Engineer: The target is a site-specific integrase from Brevibacillus, possibly just one domain of it: MNPIAEFEQYLVENGTAPKTIESYVGDVKGFCVYLEGMGVEQPTDLKRFYVSSYKSHLTENKYAVATINKKINSLQAFNCS

The starting binder is an antibody Fv: VH: QVQLVQSGAEVKKPGSSVKVSCKASGGKLFFQRISWVRQAPGQGLEWMGWILKLEDTINYAQKFQGRVIITADESSNTAYMELNSLKSEDTAVYYCAKRAPSSGYPKPDPYGQDFAIWGQGTMVTVSS VL: DIVLTQTPLSLPVSLGDQASISCRSSQSLLHSNGNTYLHWYLQKPGQSPKLLIYKVSNRFSGVPDRFSGSGSGTDFTLKISRVEAEDLGVYFCSQSSESFPLTFGAGTKLELK

A model of the two together, with the target as the first chain:
């Protein structure tokens, strides 16, 4: 099972609401897609500089601060799972 | 770093099919965009298509649409390229390739398909 | 399809010479995002291609600084300031712009006189 599917299963087993699961999984997938675009081979290693690079990317593409914070919180949930 | 190791050389008859494998090591294939590129003897390189399981996306060069099937198996960490209805002009070395880990890219760039990592190549010979 | 035309197709040199290889695109490779996706590879006999230069002028990790790339729009050049024996082989340009398929030049064989 891939790490994103494992995270989704973790959220299901912890009783997370379906809409919240979809949101968290989507945010983690978006981060992994971003890192793939940079050629990163192990995107699930949540290294500080990967997250920092992603935050800068979201800012440059004019995402709202609240949206950026929400996406970072999803990555935190992924890291703790 | 991800490394790509391909299946061995094959000799095929016209009208048959070939399936070339590309096993990834040092990272999960699920996260890797894998391209297939071929090179006929003494000729240049020809991109055939790519797969990225992360996004569940597959794109084929129009020339190969309908004859090529690109797949990936997460459990074996292996990508496959199958070419059907083989002709003598399909005789070539077939490569799988991917872009390098980003050491000089400041931003993600889906168009930056600068292939730094290549499989060793698989010779497919189509002859009667 | 975007056609990449390389000249010359064969480039005889002596070791220590400067070498210059041209790649001309059938249409501009300048992407709407401001980047130009033109790359250079070296292929030695019996080996897979090796990336030298990405996005016109950026040397890939471990590539000696005697290799340099330049150009814009449709006209691109790879230069080798002092050819060494390990530089002999076939050089390819490639593009990975907005439209499929990705394409390659026909190659330039760098060989001893």
């Amino acid at each position: 099972m891939n790490p994103i599917a494992e995270f989704e299963q973790y959220l299901v087993e912890n009783g997370t609401a379906p809409k919240t699961i979809e949101s968290y999984v989507g945010d983690v997938k978006g981060f992994c897609v971003y890192l793939e675009g940079m050629g990163v081979e192990q995107p699930t290693d949540l290294k500080r500089f990967y997250v920092s690079s992603y935050k800068s990317h979201l800012t440059e593409n004019k995402y709202a601060v609240a949206t950026i914070n929400k996406k970072i919180n999803s990555l935190q949930a992924f890291n703790c799972s | 770093q991800v490394q790509l190791v391909q299946s061995g050389a094959e000799v095929k008859k016209p009208g048959s099919s070939v399936k070339v494998s590309c096993k990834a090591s040092g990272g999960k294939l699920f996260f890797q965009r894998i391209s297939w590129v071929r090179q006929a003897p003494g000729q240049g390189l020809e991109w055939m298509g790519w797969i990225l399981k992360l996004e569940d996306t597959i794109n084929y060069a129009q020339k190969f649409q309908g004859r090529v099937i690109i797949t990936a198996d997460e459990s074996s960490n292996t990508a496959y390229m199958e070419l059907n209805s083989l002709k003598s002009e399909d005789t070539a070395v077939y490569y799988c390739a991917k872009r390098a880990p980003s050491s000089g890219y400041p931003k993600p760039d889906p168009y930056g398909q600068d292939f730094a990592i290549w499989g060793q190549g698989t010779m497919v010979t189509v002859s009667s | 399809d975007i056609v990449l035309t390389q000249t010359p197709l064969s480039l005889p040199v002596s070791l220590g010479d400067q070498a210059s290889i041209s790649c001309r695109s059938s249409q501009s490779l300048l992407h709407s995002n401001g980047n130009t996706y033109l790359h250079w590879y070296l292929q030695k006999p019996g080996q897979s291609p090796k990336l030298l230069i990405y996005k016109v002028s950026n040397r890939f990790s471990g590539v000696p600084d005697r290799f340099s790339g330049s150009g814009s729009g449709t006209d691109f050049t790879l230069k080798i300031s002092r050819v060494e024996a390990e530089d002999l082989g076939v050089y390819f340009c490639s593009q990975s712009s907005e439209s499929f398929p990705l394409t390659f030049g026909a190659g330039t064989k760098l060989e001893l006189k």

How does it sit?

Analyst: Every structure and outcome here is computed, with no experiment behind it. Numbering runs sequentially along each chain, with H: for heavy, L: for light and no prefix for the target.

The heavy chain makes the contacts. In CDR-H1, H:F31 packs against P3, C32, P43 and T44, and H:R33 forms a salt bridge with E36. CDR-H2 rests on the helix carrying C32 and V33, while CDR-H3 covers that helix's end and the following loop, where H:K98 pairs with E41.

Engineer: The first round is H:Y105T, in CDR-H3. What happens?

Analyst: It ranks about the same, so the starting design stays as the template, our running best. Tyrosine only grazes M38, and so does threonine, which suggests the ring contributes little in this pose.

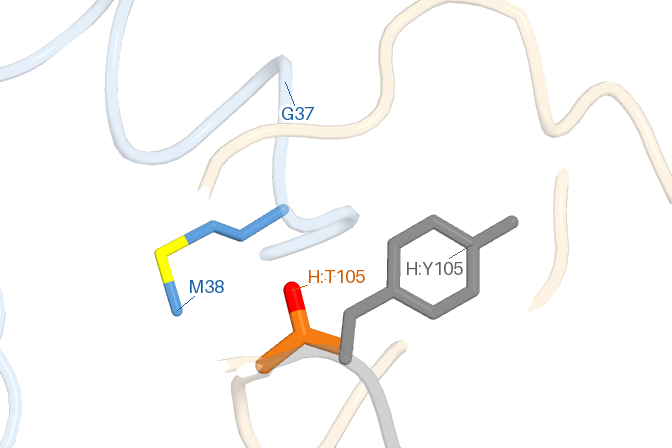
H:Y105T near G37 and M38, with the old side chain gray, the new one orange and target residues blue. These views use one predicted model apiece and draw its polar contacts as dashes; some don't hold up in repeat predictions, and the text doesn't count them.

Engineer: What about H:R99A with H:D109S, in the same loop?

Analyst: The pair is predicted to weaken binding and is dropped. In the template, H:R99 hydrogen-bonds to the G37 backbone and lies against G39, while H:D109 bonds to G37 backbone to backbone. The variant cannot be placed reliably. Alanine has no side-chain donor, a plausible cost, but the two edits aren't separated.

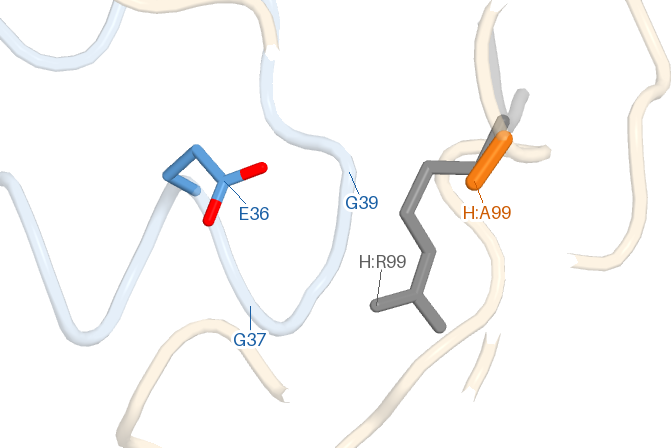
H:R99A laid onto the earlier pose, with E36, G37 and G39.

Engineer: And H:F30S, in CDR-H1?

Analyst: That ranks worse, and the template stands. Phenylalanine packs on N2, near the target's amino terminus, whereas with serine the pose is uncertain. A small polar side chain probably cannot replace the ring's broad surface.

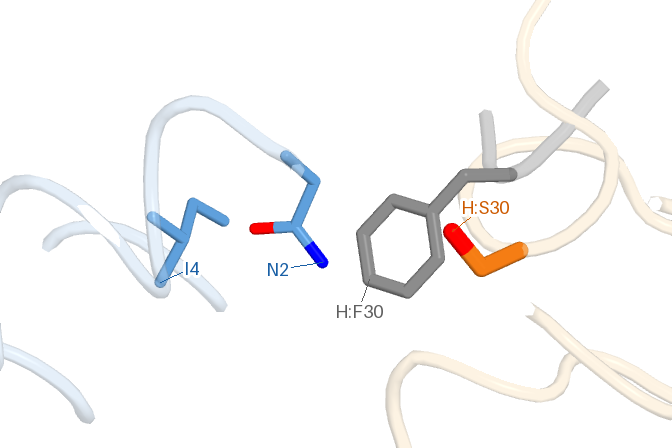
H:F30S with N2 and I4.

Engineer: How does H:E55M fare in CDR-H2?

Analyst: The ranking hardly moves, so it isn't kept. Glutamate rests on V33, and methionine reaches K29 as well. H:L54 and H:P110 gain packing, but H:P108 loses some and H:Q32 gives up its hydrogen bond to the E41 backbone. The gains and losses may cancel.

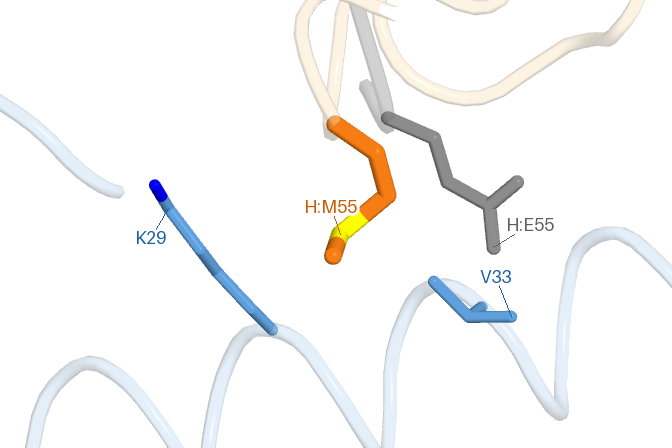
H:E55M with K29 and V33.

Engineer: Next, H:F30Y together with H:I117N, at the end of CDR-H3?

Analyst: Together they are predicted to stabilize the complex, and both enter the template. Tyrosine keeps a ring on N2 while adding a hydroxyl, and asparagine skims E41 just as isoleucine does. Elsewhere, H:Q32 gains packing on E41 and H:L54 on K29, while H:L52 loses E36, and H:P108 and H:D109 lose G37. These mixed shifts don't explain the gain, and neither edit can take the credit alone.

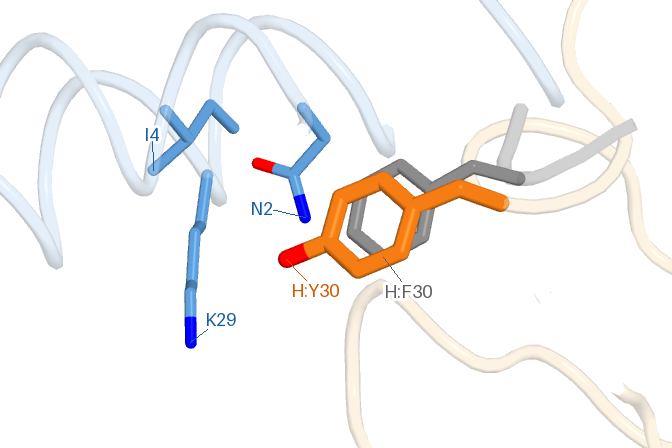
H:F30Y with N2, I4 and K29.

Engineer: What do H:G26D and H:G27R do at the start of CDR-H1?

Analyst: They rank far worse and are discarded. In the template, the H:G26 backbone hydrogen-bonds to Q42, and H:G27 has no lasting contact. With both replaced, no dependable pose emerges. Glycine allows backbone angles that other residues resist, so the loop may lose a shape it needs.

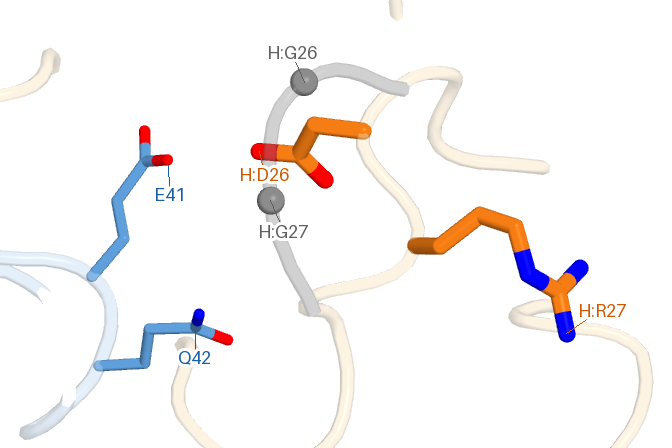
H:G26D and H:G27R with E41 and Q42.

Engineer: Back in CDR-H2, what comes of H:L54I?

Analyst: Binding is predicted to strengthen, and the edit joins the template. Leucine packs on K29, C32 and V33. Isoleucine keeps K29 and C32 but trades V33 for I4, while H:L52 takes over V33. The two are equally large and both hydrophobic, so branching nearer the backbone probably fits this patch better.

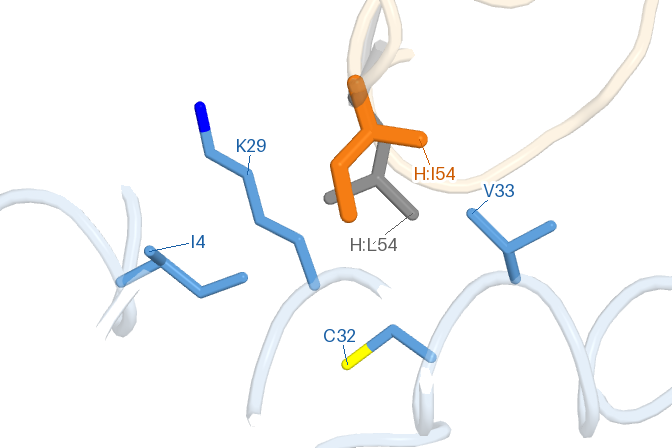
H:L54I with I4, K29, C32 and V33.

Engineer: Suppose the only edit is H:G26S?

Analyst: It is predicted to destabilize the complex greatly, so glycine stays. Here glycine just brushes Q42, and serine makes no consistent contact. Further off, H:V2 loses its backbone hydrogen bond to E41, H:P101 leaves G39, and H:Y105 leaves F49. Such scattered losses suggest that glycine matters through loop shape, which would fit the aspartate variant too.

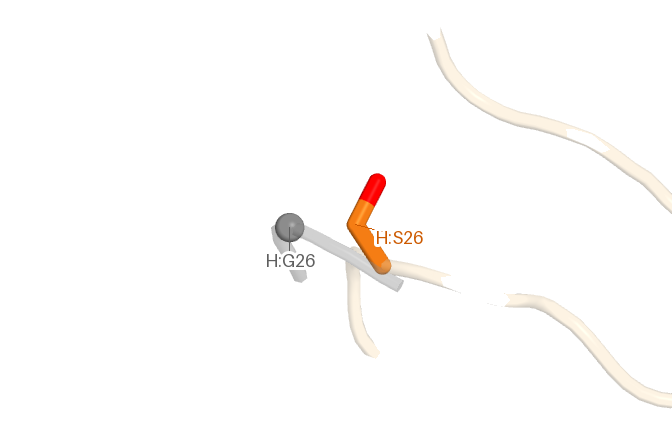
H:G26S, with no target residue close enough to draw.

Engineer: And H:R99Q, in CDR-H3?

Analyst: It ranks far worse and is set aside. Arginine lies against G37 and hydrogen-bonds to its backbone, while the glutamine variant has no trustworthy placement. Glutamine can donate hydrogen bonds, but it is shorter and neutral. Taken with the alanine variant, this suggests the helix end, with its exposed carbonyls, favors a long, positive side chain.

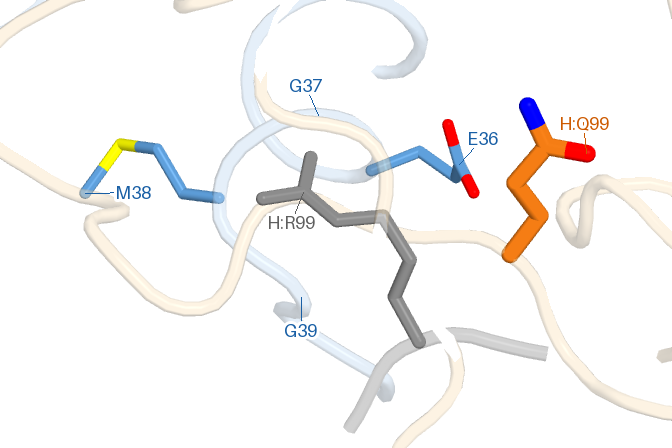
H:R99Q laid onto the earlier pose, with E36, G37, M38 and G39.

Engineer: Further along that loop, what about H:P110L?

Analyst: Predicted binding weakens sharply, and proline remains. It lightly touches G37 and H57, and leucine is just as loose against V33, Y34 and G37. H:Q32 and H:K98 gain contacts with E41, and H:Y105 shifts from F49 to M38, but H:P101 loses G39. Proline's rigid ring may help hold this long loop in shape.

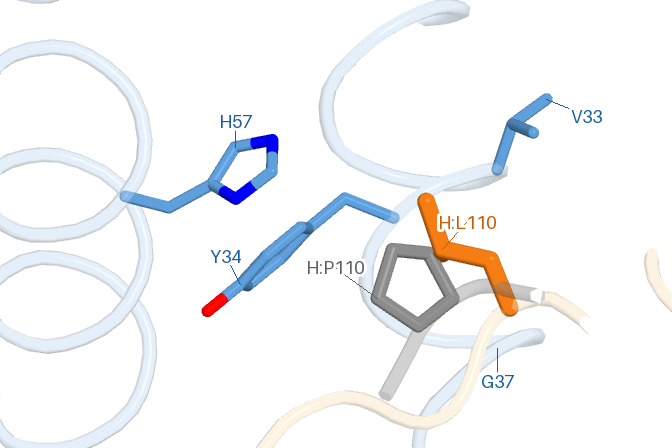
H:P110L with V33, Y34, G37 and H57.

Engineer: What does H:D114Q bring, also in CDR-H3?

Analyst: It ranks better and is carried forward. Neither aspartate nor glutamine has a steady contact with the target, but H:R99 gains a salt bridge with E36. The effect looks indirect: removing a negative charge may free the arginine, or ease repulsion from a surface bearing E36 and E41.

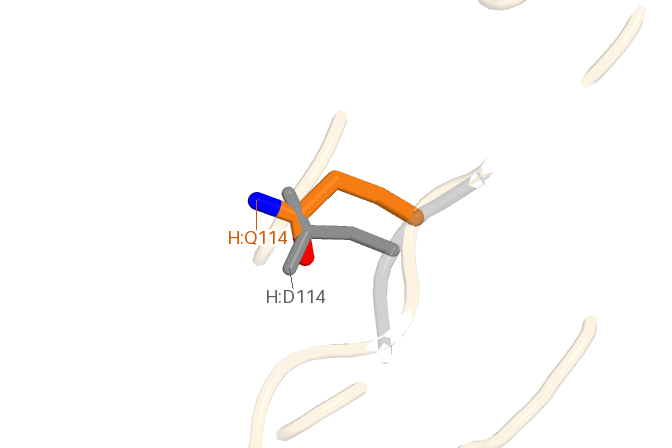
H:D114Q, with no target residue near enough to show.

Engineer: Now the reversal H:Y30F, plus H:A100I in CDR-H3?

Analyst: This combination is predicted to destabilize the complex severely and is left behind. Either ring packs on N2. Alanine sits at the edge of G39 and E41, whereas isoleucine has no stable contact. H:Q1, H:Q32 and H:I54 gain contacts, but H:K28 loses N2 and P3, and H:F31 loses I4. The added bulk may displace the loops, though the missing hydroxyl could also matter.

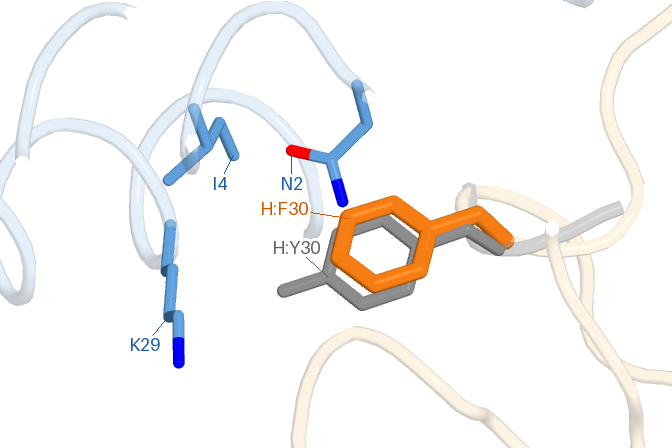
H:Y30F with N2, I4 and K29.

Engineer: How do H:Y30M and H:F31R do in CDR-H1?

Analyst: They rank much worse, leaving the template unchanged. H:Y30 covers N2, and H:F31 nestles among P3, I4, C32, P43 and T44. Without the rings, the model cannot settle on a pose. A charged arginine seems ill suited to that largely nonpolar pocket, but the methionine may share the blame.

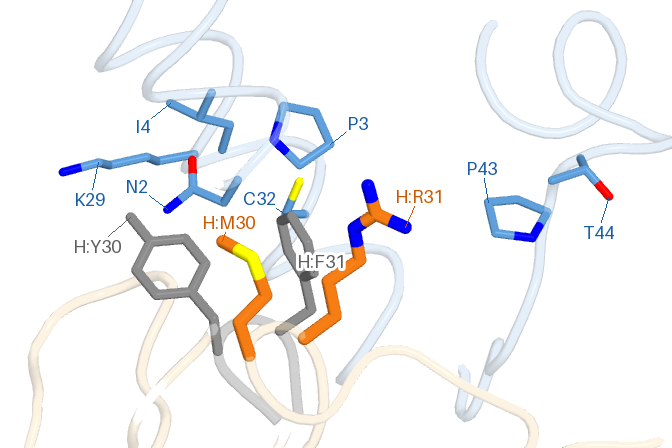
H:Y30M and H:F31R with N2, P3, I4, K29, C32, P43 and T44.

Engineer: What about H:Q32H in CDR-H1 with H:P106G in CDR-H3?

Analyst: A large weakening of binding is predicted, so neither is kept. Glutamine hydrogen-bonds to the V40 backbone and histidine to that of E41, with both packing on E41. Proline grazes M38, while glycine makes a backbone hydrogen bond to Y34. H:S102 adds bonds to M38 and G39, and H:I54 replaces H:L52 on V33, but H:K28 loses N2 and P3. The contacts don't clearly explain so large a drop, though glycine may loosen the loop.

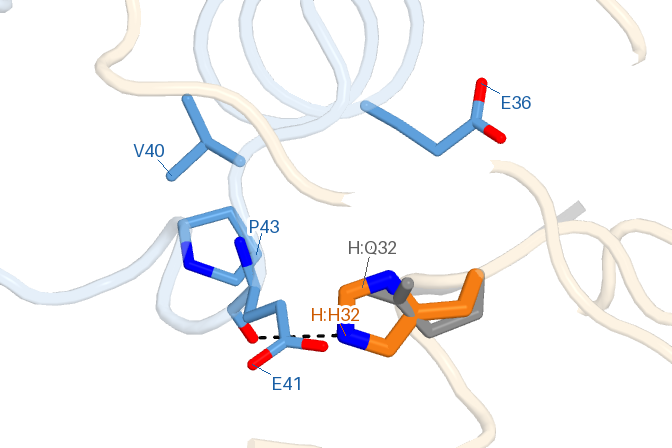
H:Q32H with E36, V40, E41 and P43.

Engineer: And H:R33I in CDR-H1 alongside H:I54F in CDR-H2?

Analyst: That variant ranks far worse and goes no further. H:R33 holds E36 through a salt bridge and a backbone hydrogen bond, and H:I54 packs on K29 in the current template. The variant's placement is too uncertain to read. Isoleucine cannot pair with a carboxylate, and phenylalanine may crowd the helix, so either edit could be responsible.

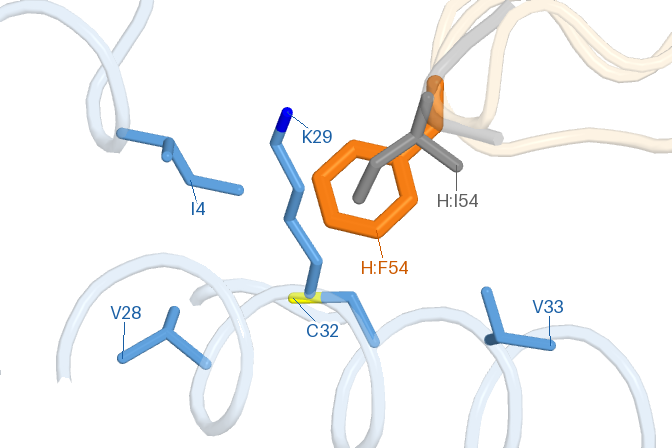
H:I54F with I4, V28, K29, C32 and V33.

Engineer: What happens with L:S97L, in CDR-L3?

Analyst: Predicted binding is essentially unchanged, and the template stays. Neither serine nor leucine engages the target steadily. The salt bridge from H:R33 to E36 disappears without evident cost, so that pairing alone may not be decisive.

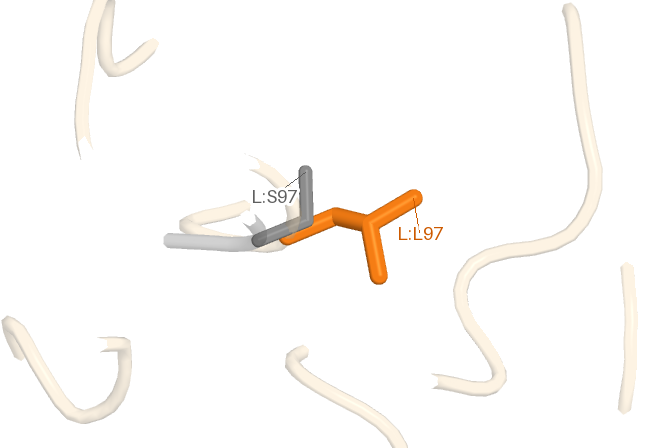
L:S97L, with no target residue within drawing range.

Engineer: Which design comes out best overall?

Analyst: The one carrying H:F30Y, H:L54I, H:D114Q and H:I117N. It ranks far better than the start, and its predicted interface is confident: VH: QVQLVQSGAEVKKPGSSVKVSCKASGGKLYFQRISWVRQAPGQGLEWMGWILKIEDTINYAQKFQGRVIITADESSNTAYMELNSLKSEDTAVYYCAKRAPSSGYPKPDPYGQQFANWGQGTMVTVSS VL: DIVLTQTPLSLPVSLGDQASISCRSSQSLLHSNGNTYLHWYLQKPGQSPKLLIYKVSNRFSGVPDRFSGSGSGTDFTLKISRVEAEDLGVYFCSQSSESFPLTFGAGTKLELK

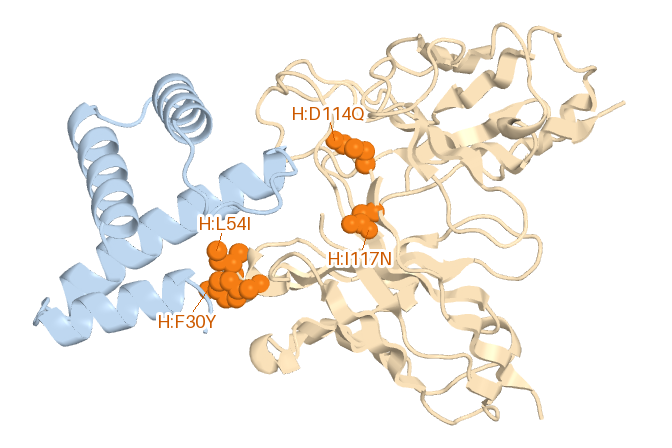
The whole final complex, target pale blue and binder pale orange, with side chains that differ from the start as orange spheres.

Engineer: So what does this target want from a binder?

Analyst: The predictions favor aromatic rings near its amino terminus: H:Y30 on N2, and H:F31 in the pocket formed by P3, I4, C32, P43 and T44. Along the helix they favor aliphatic packing, with H:I54 on K29 and H:L52 on V33.

The acidic helix end and loop appear to suit positive charges and hydrogen-bond donors. H:R99 engages E36 and G37, with H:R33 also on E36, H:K98 on E41 and H:Q32 on the V40 backbone. Of these, only H:R99 is tested alone, and glutamine is a poor substitute. Away from direct contact, neutral H:Q114 ranks better than aspartate.

The predictions argue against replacing H:G26 or H:P110, which probably shape their loops, and against shortening H:R99 or putting serine at H:30. Charge at H:31 and extra bulk at H:54 or H:100 are suspect too, though seen only in paired edits. The substitutions at H:55, H:105 and L:97 make little difference, and added contacts alone do not ensure a better ranking.